# Editing a minibinder against a MaoC-like protein

The target was a MaoC-like domain-containing protein from Actinomycetes, or possibly one domain of it. Its site was a face of beta strands and neighbouring loops, where small hydrophobic side chains lay among polar and charged ones.

Target sequence: MSEQLTATGRWAEDTPIGEVRDLGSYEVTEREIVDFASRWDPQFFHTDPQRATSEGAFGGLIASGIHTMAIYQRLEITSRTQEWHVIGGTGIKDLVLRRPVRPGDVLTGTSEIVDRRLEPERRRGLLTFAGQLVNQSGELVLSLQVSAYVHMRPLATPADPTHPTNDQEKA

The starting design, a helical minibinder of 72 residues: MKTKEEIAKEFYKIVKEKGKDGIKTLYEAVSGFTDPERQAVYAFYVLLKFNPNLSDEQMVERAKKIYDEYDL

All structures and binding effects described here were predicted, and none was measured. Each mutant was built from the best design so far, the incumbent, and compared with it.

## Y27L, A43Y, F50Q and Y70M

The first mutant combined Y27L, A43Y, F50Q and Y70M, and it underperformed the starting design badly in silico. Originally, the binder's Tyr27 lay against target Val20, Phe50 covered target Val106 and Gln136, and Tyr70 hydrogen-bonded to target Gln132. Removing those rings while enlarging Ala43 may have spoiled the fit, but no reliable pose emerged to show how.

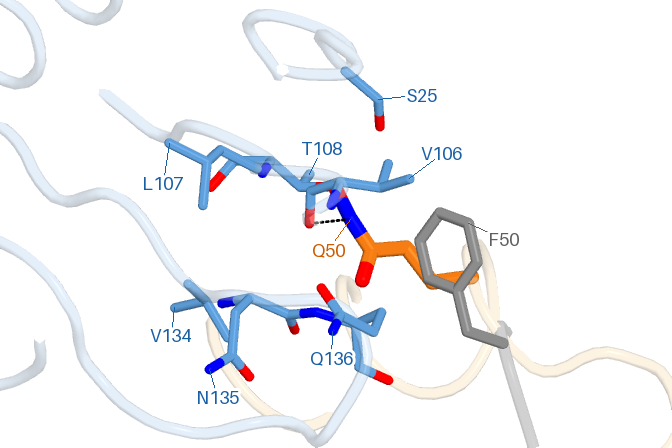
F50Q near target Val106 and Gln136, with the old side chain in gray, the new one in orange and target residues in blue. Only one of the repeated predictions is pictured each time, with dashes for its possible hydrogen bonds; the text follows the consensus of the predictions, so the two can differ.

## K49M and I66Y

K49M with I66Y also underperformed by a wide margin in silico. The binder's Lys49 had only grazed target Ser25, while Ile66 on helix 4 had rested on target Gly138. Glycine allows a close approach, so a tyrosine ring may have lacked room, although the mutant's placement was too uncertain to tell.

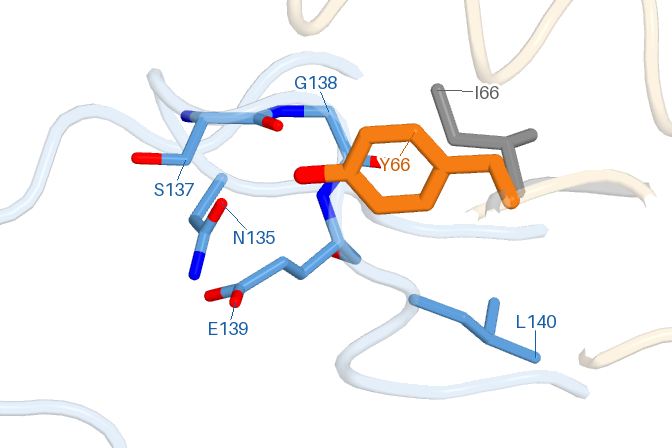
I66Y, laid onto the earlier design's pose, beside target Ser137, Gly138 and Glu139.

## Y27W, D35M, Y42Q and A43Y

Together, Y27W, D35M, Y42Q and A43Y heavily underperformed the incumbent in silico. Tyr42, on binder helix 3, had lain against target Gly109 and Thr110 and hydrogen-bonded to the Gly109 backbone. Losing that ring or adding bulk next door could have unseated the helix. Without a trustworthy model of the complex, the cause stayed open.

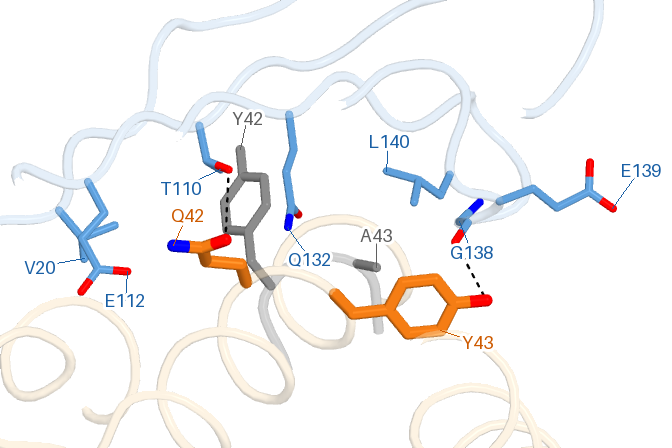
Y42Q and A43Y with target Thr110, Gln132 and Gly138.

## Y27N and R38D

The mutant carrying Y27N and R38D underperformed in silico. The binder's Arg38 had formed a salt bridge with target Glu112, which an aspartate would be expected to repel, and asparagine at 27 offered target Val20 little hydrophobic surface. Both explanations remained tentative, because no dependable pose was found.

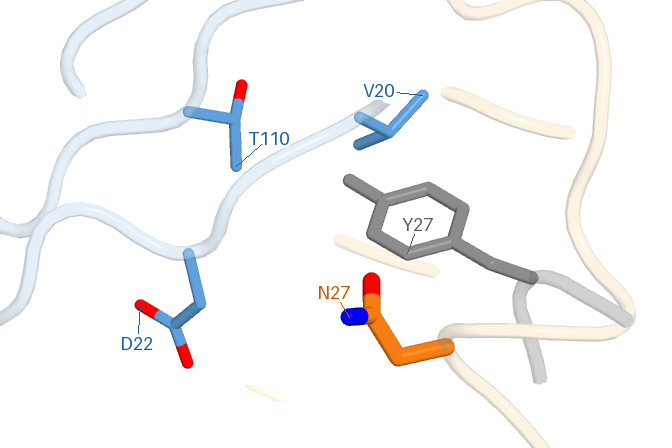
Y27N with target Val20, Asp22 and Thr110.

## D35L and E69D

Pairing D35L with E69D gave a mutant that far outperformed the starting design in silico. Asp35 on binder helix 3 had sat near the like-charged target Glu112. Leucine removed that charge and settled against target Val114 and Ala130, plausibly turning repulsion into hydrophobic packing.

On helix 4, the shorter Asp69 kept the salt bridge to target Arg99, exchanged the one to Arg98 for a backbone hydrogen bond, and bonded to the backbone of target Leu140. The binder's Ile23 also gained contact with target Val20, Arg21 and Thr110. Neither edit was tested alone, and both were carried forward in the new incumbent.

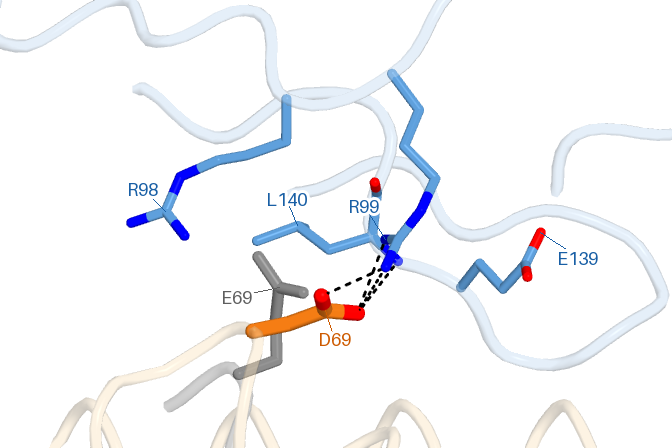
E69D beside target Arg98, Arg99 and Leu140.

## K24T and Y27S

With K24T and Y27S, the binder roughly matched the incumbent in silico. Position 24 on helix 2 only brushed target Val20, before and after. Tyr27 had by now spread over target Gly18, Val20 and Glu112, whereas serine touched just Val20. The binder's Tyr42 also lost a hydrogen bond to Glu112, so apparently neither that bond nor the ring at 27 was essential.

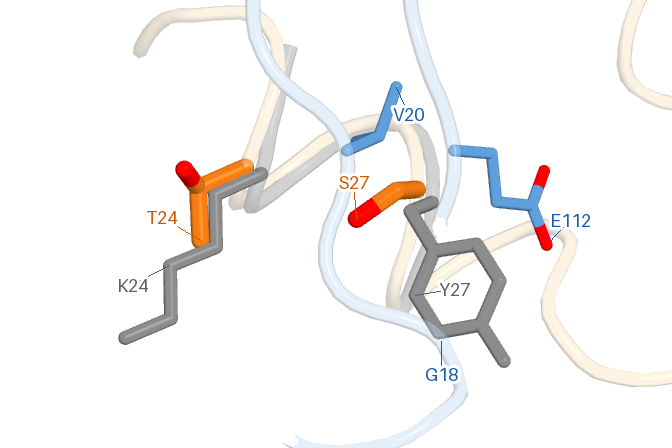
Y27S and K24T with target Gly18, Val20 and Glu112.

## I23L and R38Y

In silico, I23L plus R38Y underperformed severely. The binder's Ile23 had nestled among target Val20, Arg21, Asp22 and Thr110, but the differently branched leucine scarcely reached Asp22. Tyr38 leaned on target Val20 and gave up the salt bridge to Glu112. Either the lost fit or the lost charge could have been responsible.

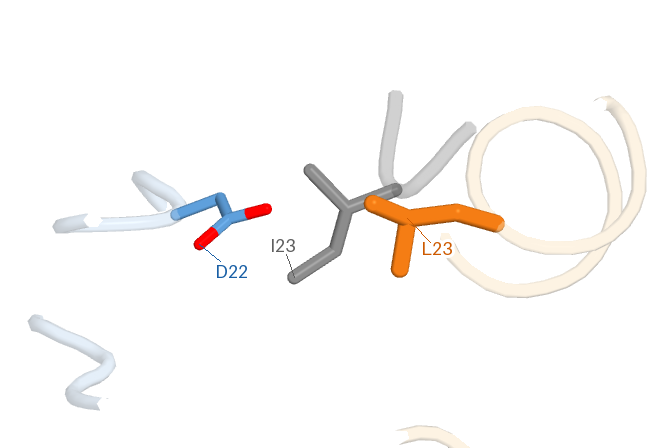
I23L near target Asp22, with the old binder laid onto the new pose.

## T25A and Y27S

T25A and Y27S left performance in silico about level. The binder's position 25 made no lasting contact with the target as threonine or alanine, and Ser27 again touched only target Val20. This strengthened the case that a small side chain sufficed at 27, though the incumbent stayed.

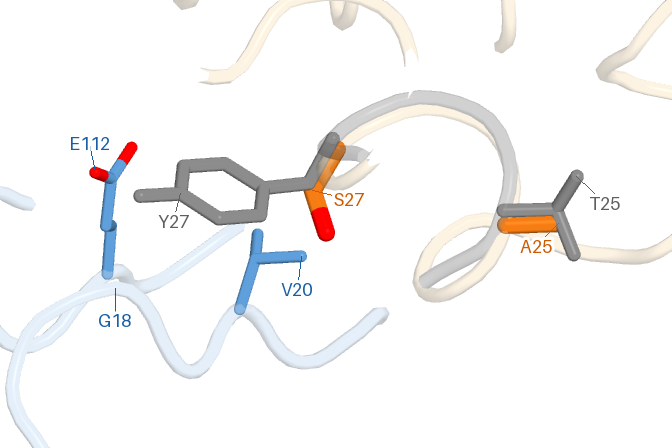
Y27S and T25A with target Gly18, Val20 and Glu112.

## Y27F and K49L

The combination of Y27F and K49L underperformed in silico. In the incumbent, Lys49 on helix 3 formed a salt bridge with target Asp22, whereas leucine found no stable partner. Phe27 retained only target Val20, and the binder's Ile23 lost much of its packing. Since even serine had been tolerated at 27, the missing lysine seemed the likelier cause.

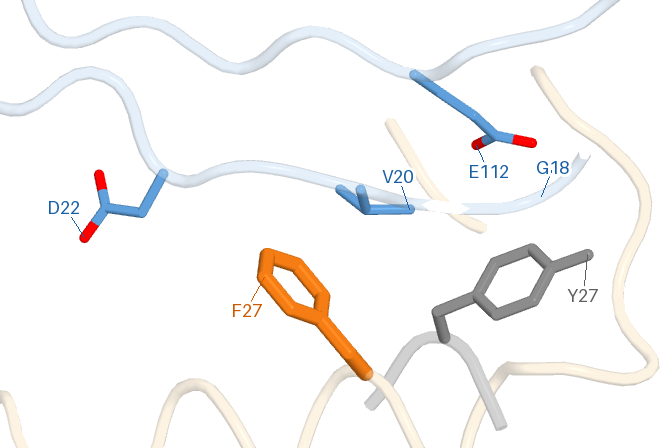
Y27F with target Gly18, Val20, Asp22 and Glu112.

## Y27F, V46L, K49E and R62P

A mutant bearing Y27F, V46L, K49E and R62P underperformed sharply in silico. Phe27 kept the tyrosine's contacts this time, and Leu46 extended its packing to target Gly109 and Thr110. However, Glu49 put a negative charge beside target Asp22, and Pro62 placed a residue that tends to break helices within helix 4. Either might have outweighed the added packing.

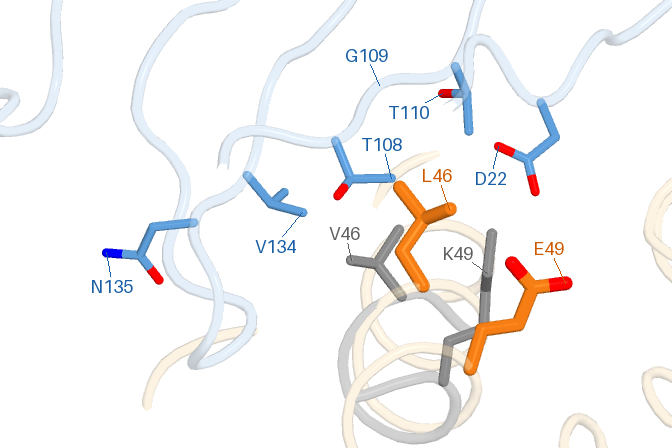
V46L and K49E with target Asp22, Thr108, Thr110 and Val134.

## R38M and Y45K

R38M and Y45K together greatly underperformed the incumbent in silico. Methionine, long but uncharged, could not maintain the salt bridge to target Glu112. Lys45 replaced tyrosine's hydrogen bond to target Asp22 with a salt bridge, while the binder's Ile23 lost its hold on target Val20, Arg21 and Asp22. The new charge pair apparently did not make up for these losses.

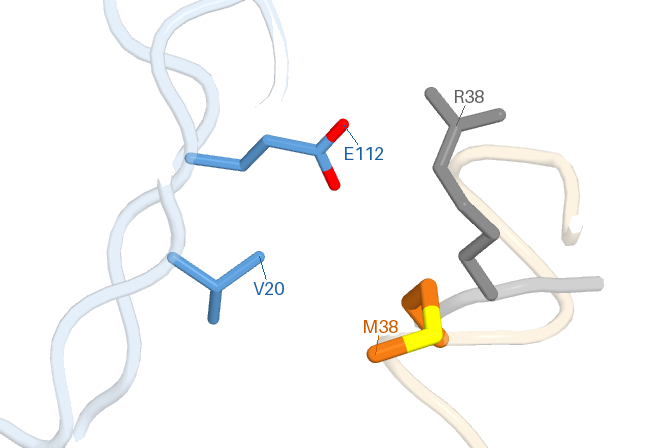
R38M beside target Val20 and Glu112.

## I23W, Q39A, Y45K and F50S

Next came I23W, Q39A, Y45K and F50S, which underperformed by a large margin in silico. Despite its size, Trp23 made no consistent target contact, and Lys45 now only skimmed target Asp22. Ala39 kept the backbone hydrogen bond to target Gln132 but lost the packing, while Ser50 no longer covered target Val106. The cost may have been spread across helices 2 and 3.

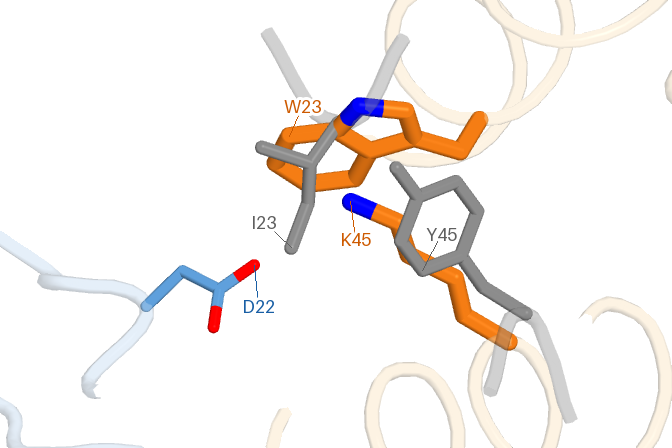
I23W and Y45K with target Asp22, the old binder laid onto the new pose.

## L35E, R38K, L47I and I66L

The set L35E, R38K, L47I and I66L underperformed markedly in silico. Glu35 still touched target Val114 but returned a negative charge to the neighbourhood of Glu112, making it a natural suspect. Lys38 preserved the salt bridge to that glutamate. The subtler edits may also have mattered, as Ile47 shifted from target Ser137 to Gly138, which Leu66 hardly reached.

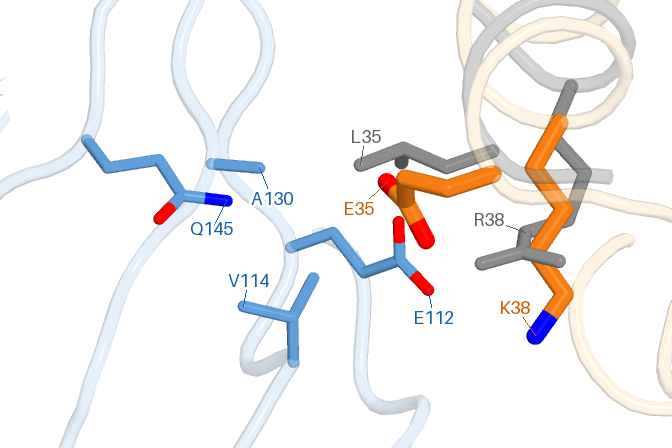
L35E and R38K with target Glu112, Val114 and Ala130.

## L35V, Q39H, V46M and R62Y

With L35V, Q39H, V46M and R62Y, the mutant underperformed in silico. His39 gained a hydrogen bond to target Glu112, Met46 spread onto target Gly109 and Thr110, and position 62 remained peripheral. The shorter Val35, however, only grazed target Val114 and Ala130, suggesting that reach mattered there. As with Leu46 earlier, the binder's Ala43 lost contact with target Val134, perhaps because of the bulk at 46.

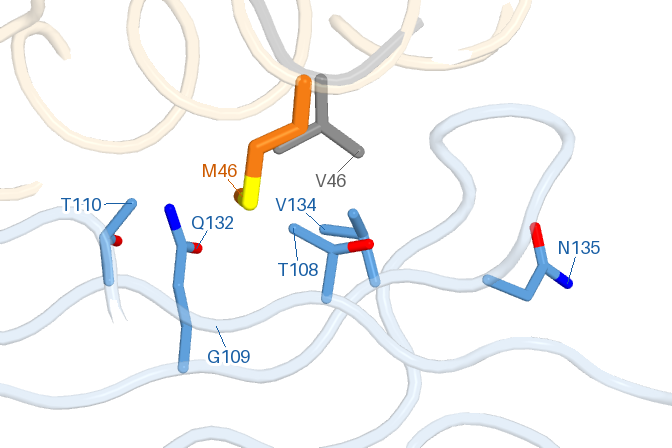
V46M with target Thr108, Gly109, Thr110 and Val134.

## Y27A, Y45W, N53G and Y67L

The mutant combining Y27A, Y45W, N53G and Y67L outperformed the incumbent in silico. Ala27 still touched target Val20, and Trp45 laid its broad ring against target Asp22 in place of tyrosine's hydrogen bond. Binder positions 53, in a loop, and 67, on helix 4, had no persistent target contact before or after. The contacts did not clearly explain the gain, and no edit could be singled out. All four passed into the new incumbent.

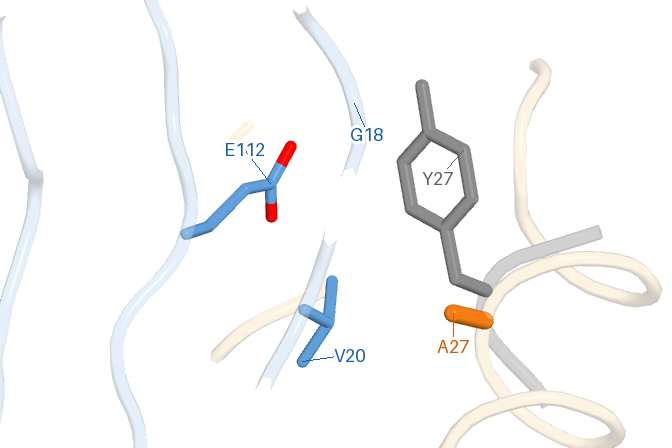
Y27A with target Gly18, Val20 and Glu112.

## K24I, L35Y, L47N and D69L

K24I, L35Y, L47N and D69L jointly underperformed that incumbent by far in silico. Ile24 remained marginal, Tyr35 still covered target Val114 and Ala130, and Asn47 moved from target Ser137 to Gly138. Asp69 had been salt-bridged to target Arg98 and Arg99 and had gripped Leu140, but leucine kept only a backbone hydrogen bond to Arg98. Removing the acid from this basic loop probably hurt, as may the lost hydrogen bond between binder Asn51 and target Gln136.

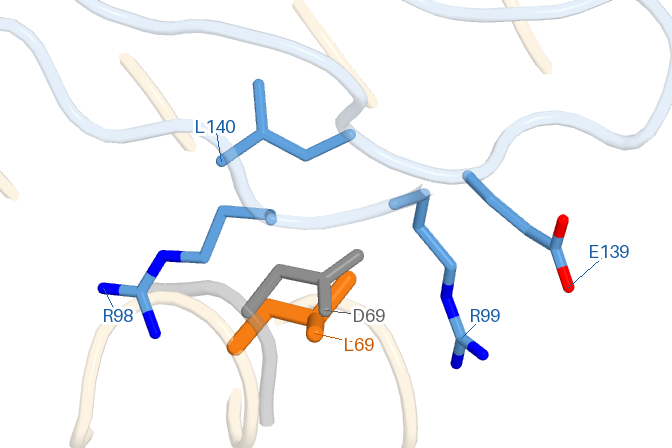
D69L beside target Arg98, Arg99 and Leu140.

## The resulting design

The best design overall carried Y27A, D35L, Y45W, N53G, Y67L and E69D. It far outperformed the start in silico, and its interface was predicted with confidence.

Final sequence: MKTKEEIAKEFYKIVKEKGKDGIKTLAEAVSGFTLPERQAVYAFWVLLKFNPGLSDEQMVERAKKILDDYDL

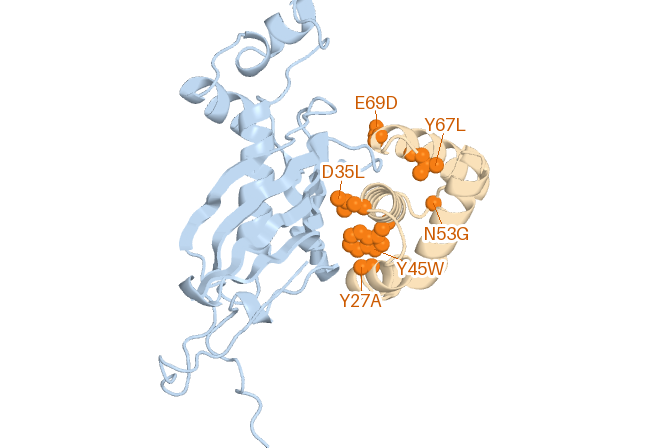
The whole final complex, with the target in pale blue, the binder in pale orange and side chains that differ from the start as orange spheres.

## What this target wants from a binder

The predictions favored complementary charges: a basic residue at binder position 38 for target Glu112, lysine at 49 near target Asp22, and an acid at 69 for target Arg98 and Arg99. At 35, they favored a hydrophobic side chain long enough to reach target Val114 and Ala130, as leucine was.

Packing carried much of the remaining modelled interface. The binder's Ile23, Tyr42 and Trp45 covered the area around target Val20, Asp22 and Thr110, while Val46 met target Thr108 and Val134, and Phe50 met target Val106. Binder Gln39 and Tyr70 hydrogen-bonded to target Gln132, and Leu47, Asn51 and Ile66 held the target loop from Gln136 to Gly138. A small residue sufficed at 27.

Because edits always came in groups, the warnings were inferences. The predictions argued against acids at binder positions 35, 38 and 49, neutral residues at 38 and 69, replacing Ile23 or Phe50, and placing tyrosine at 43 or 66 or proline in helix 4.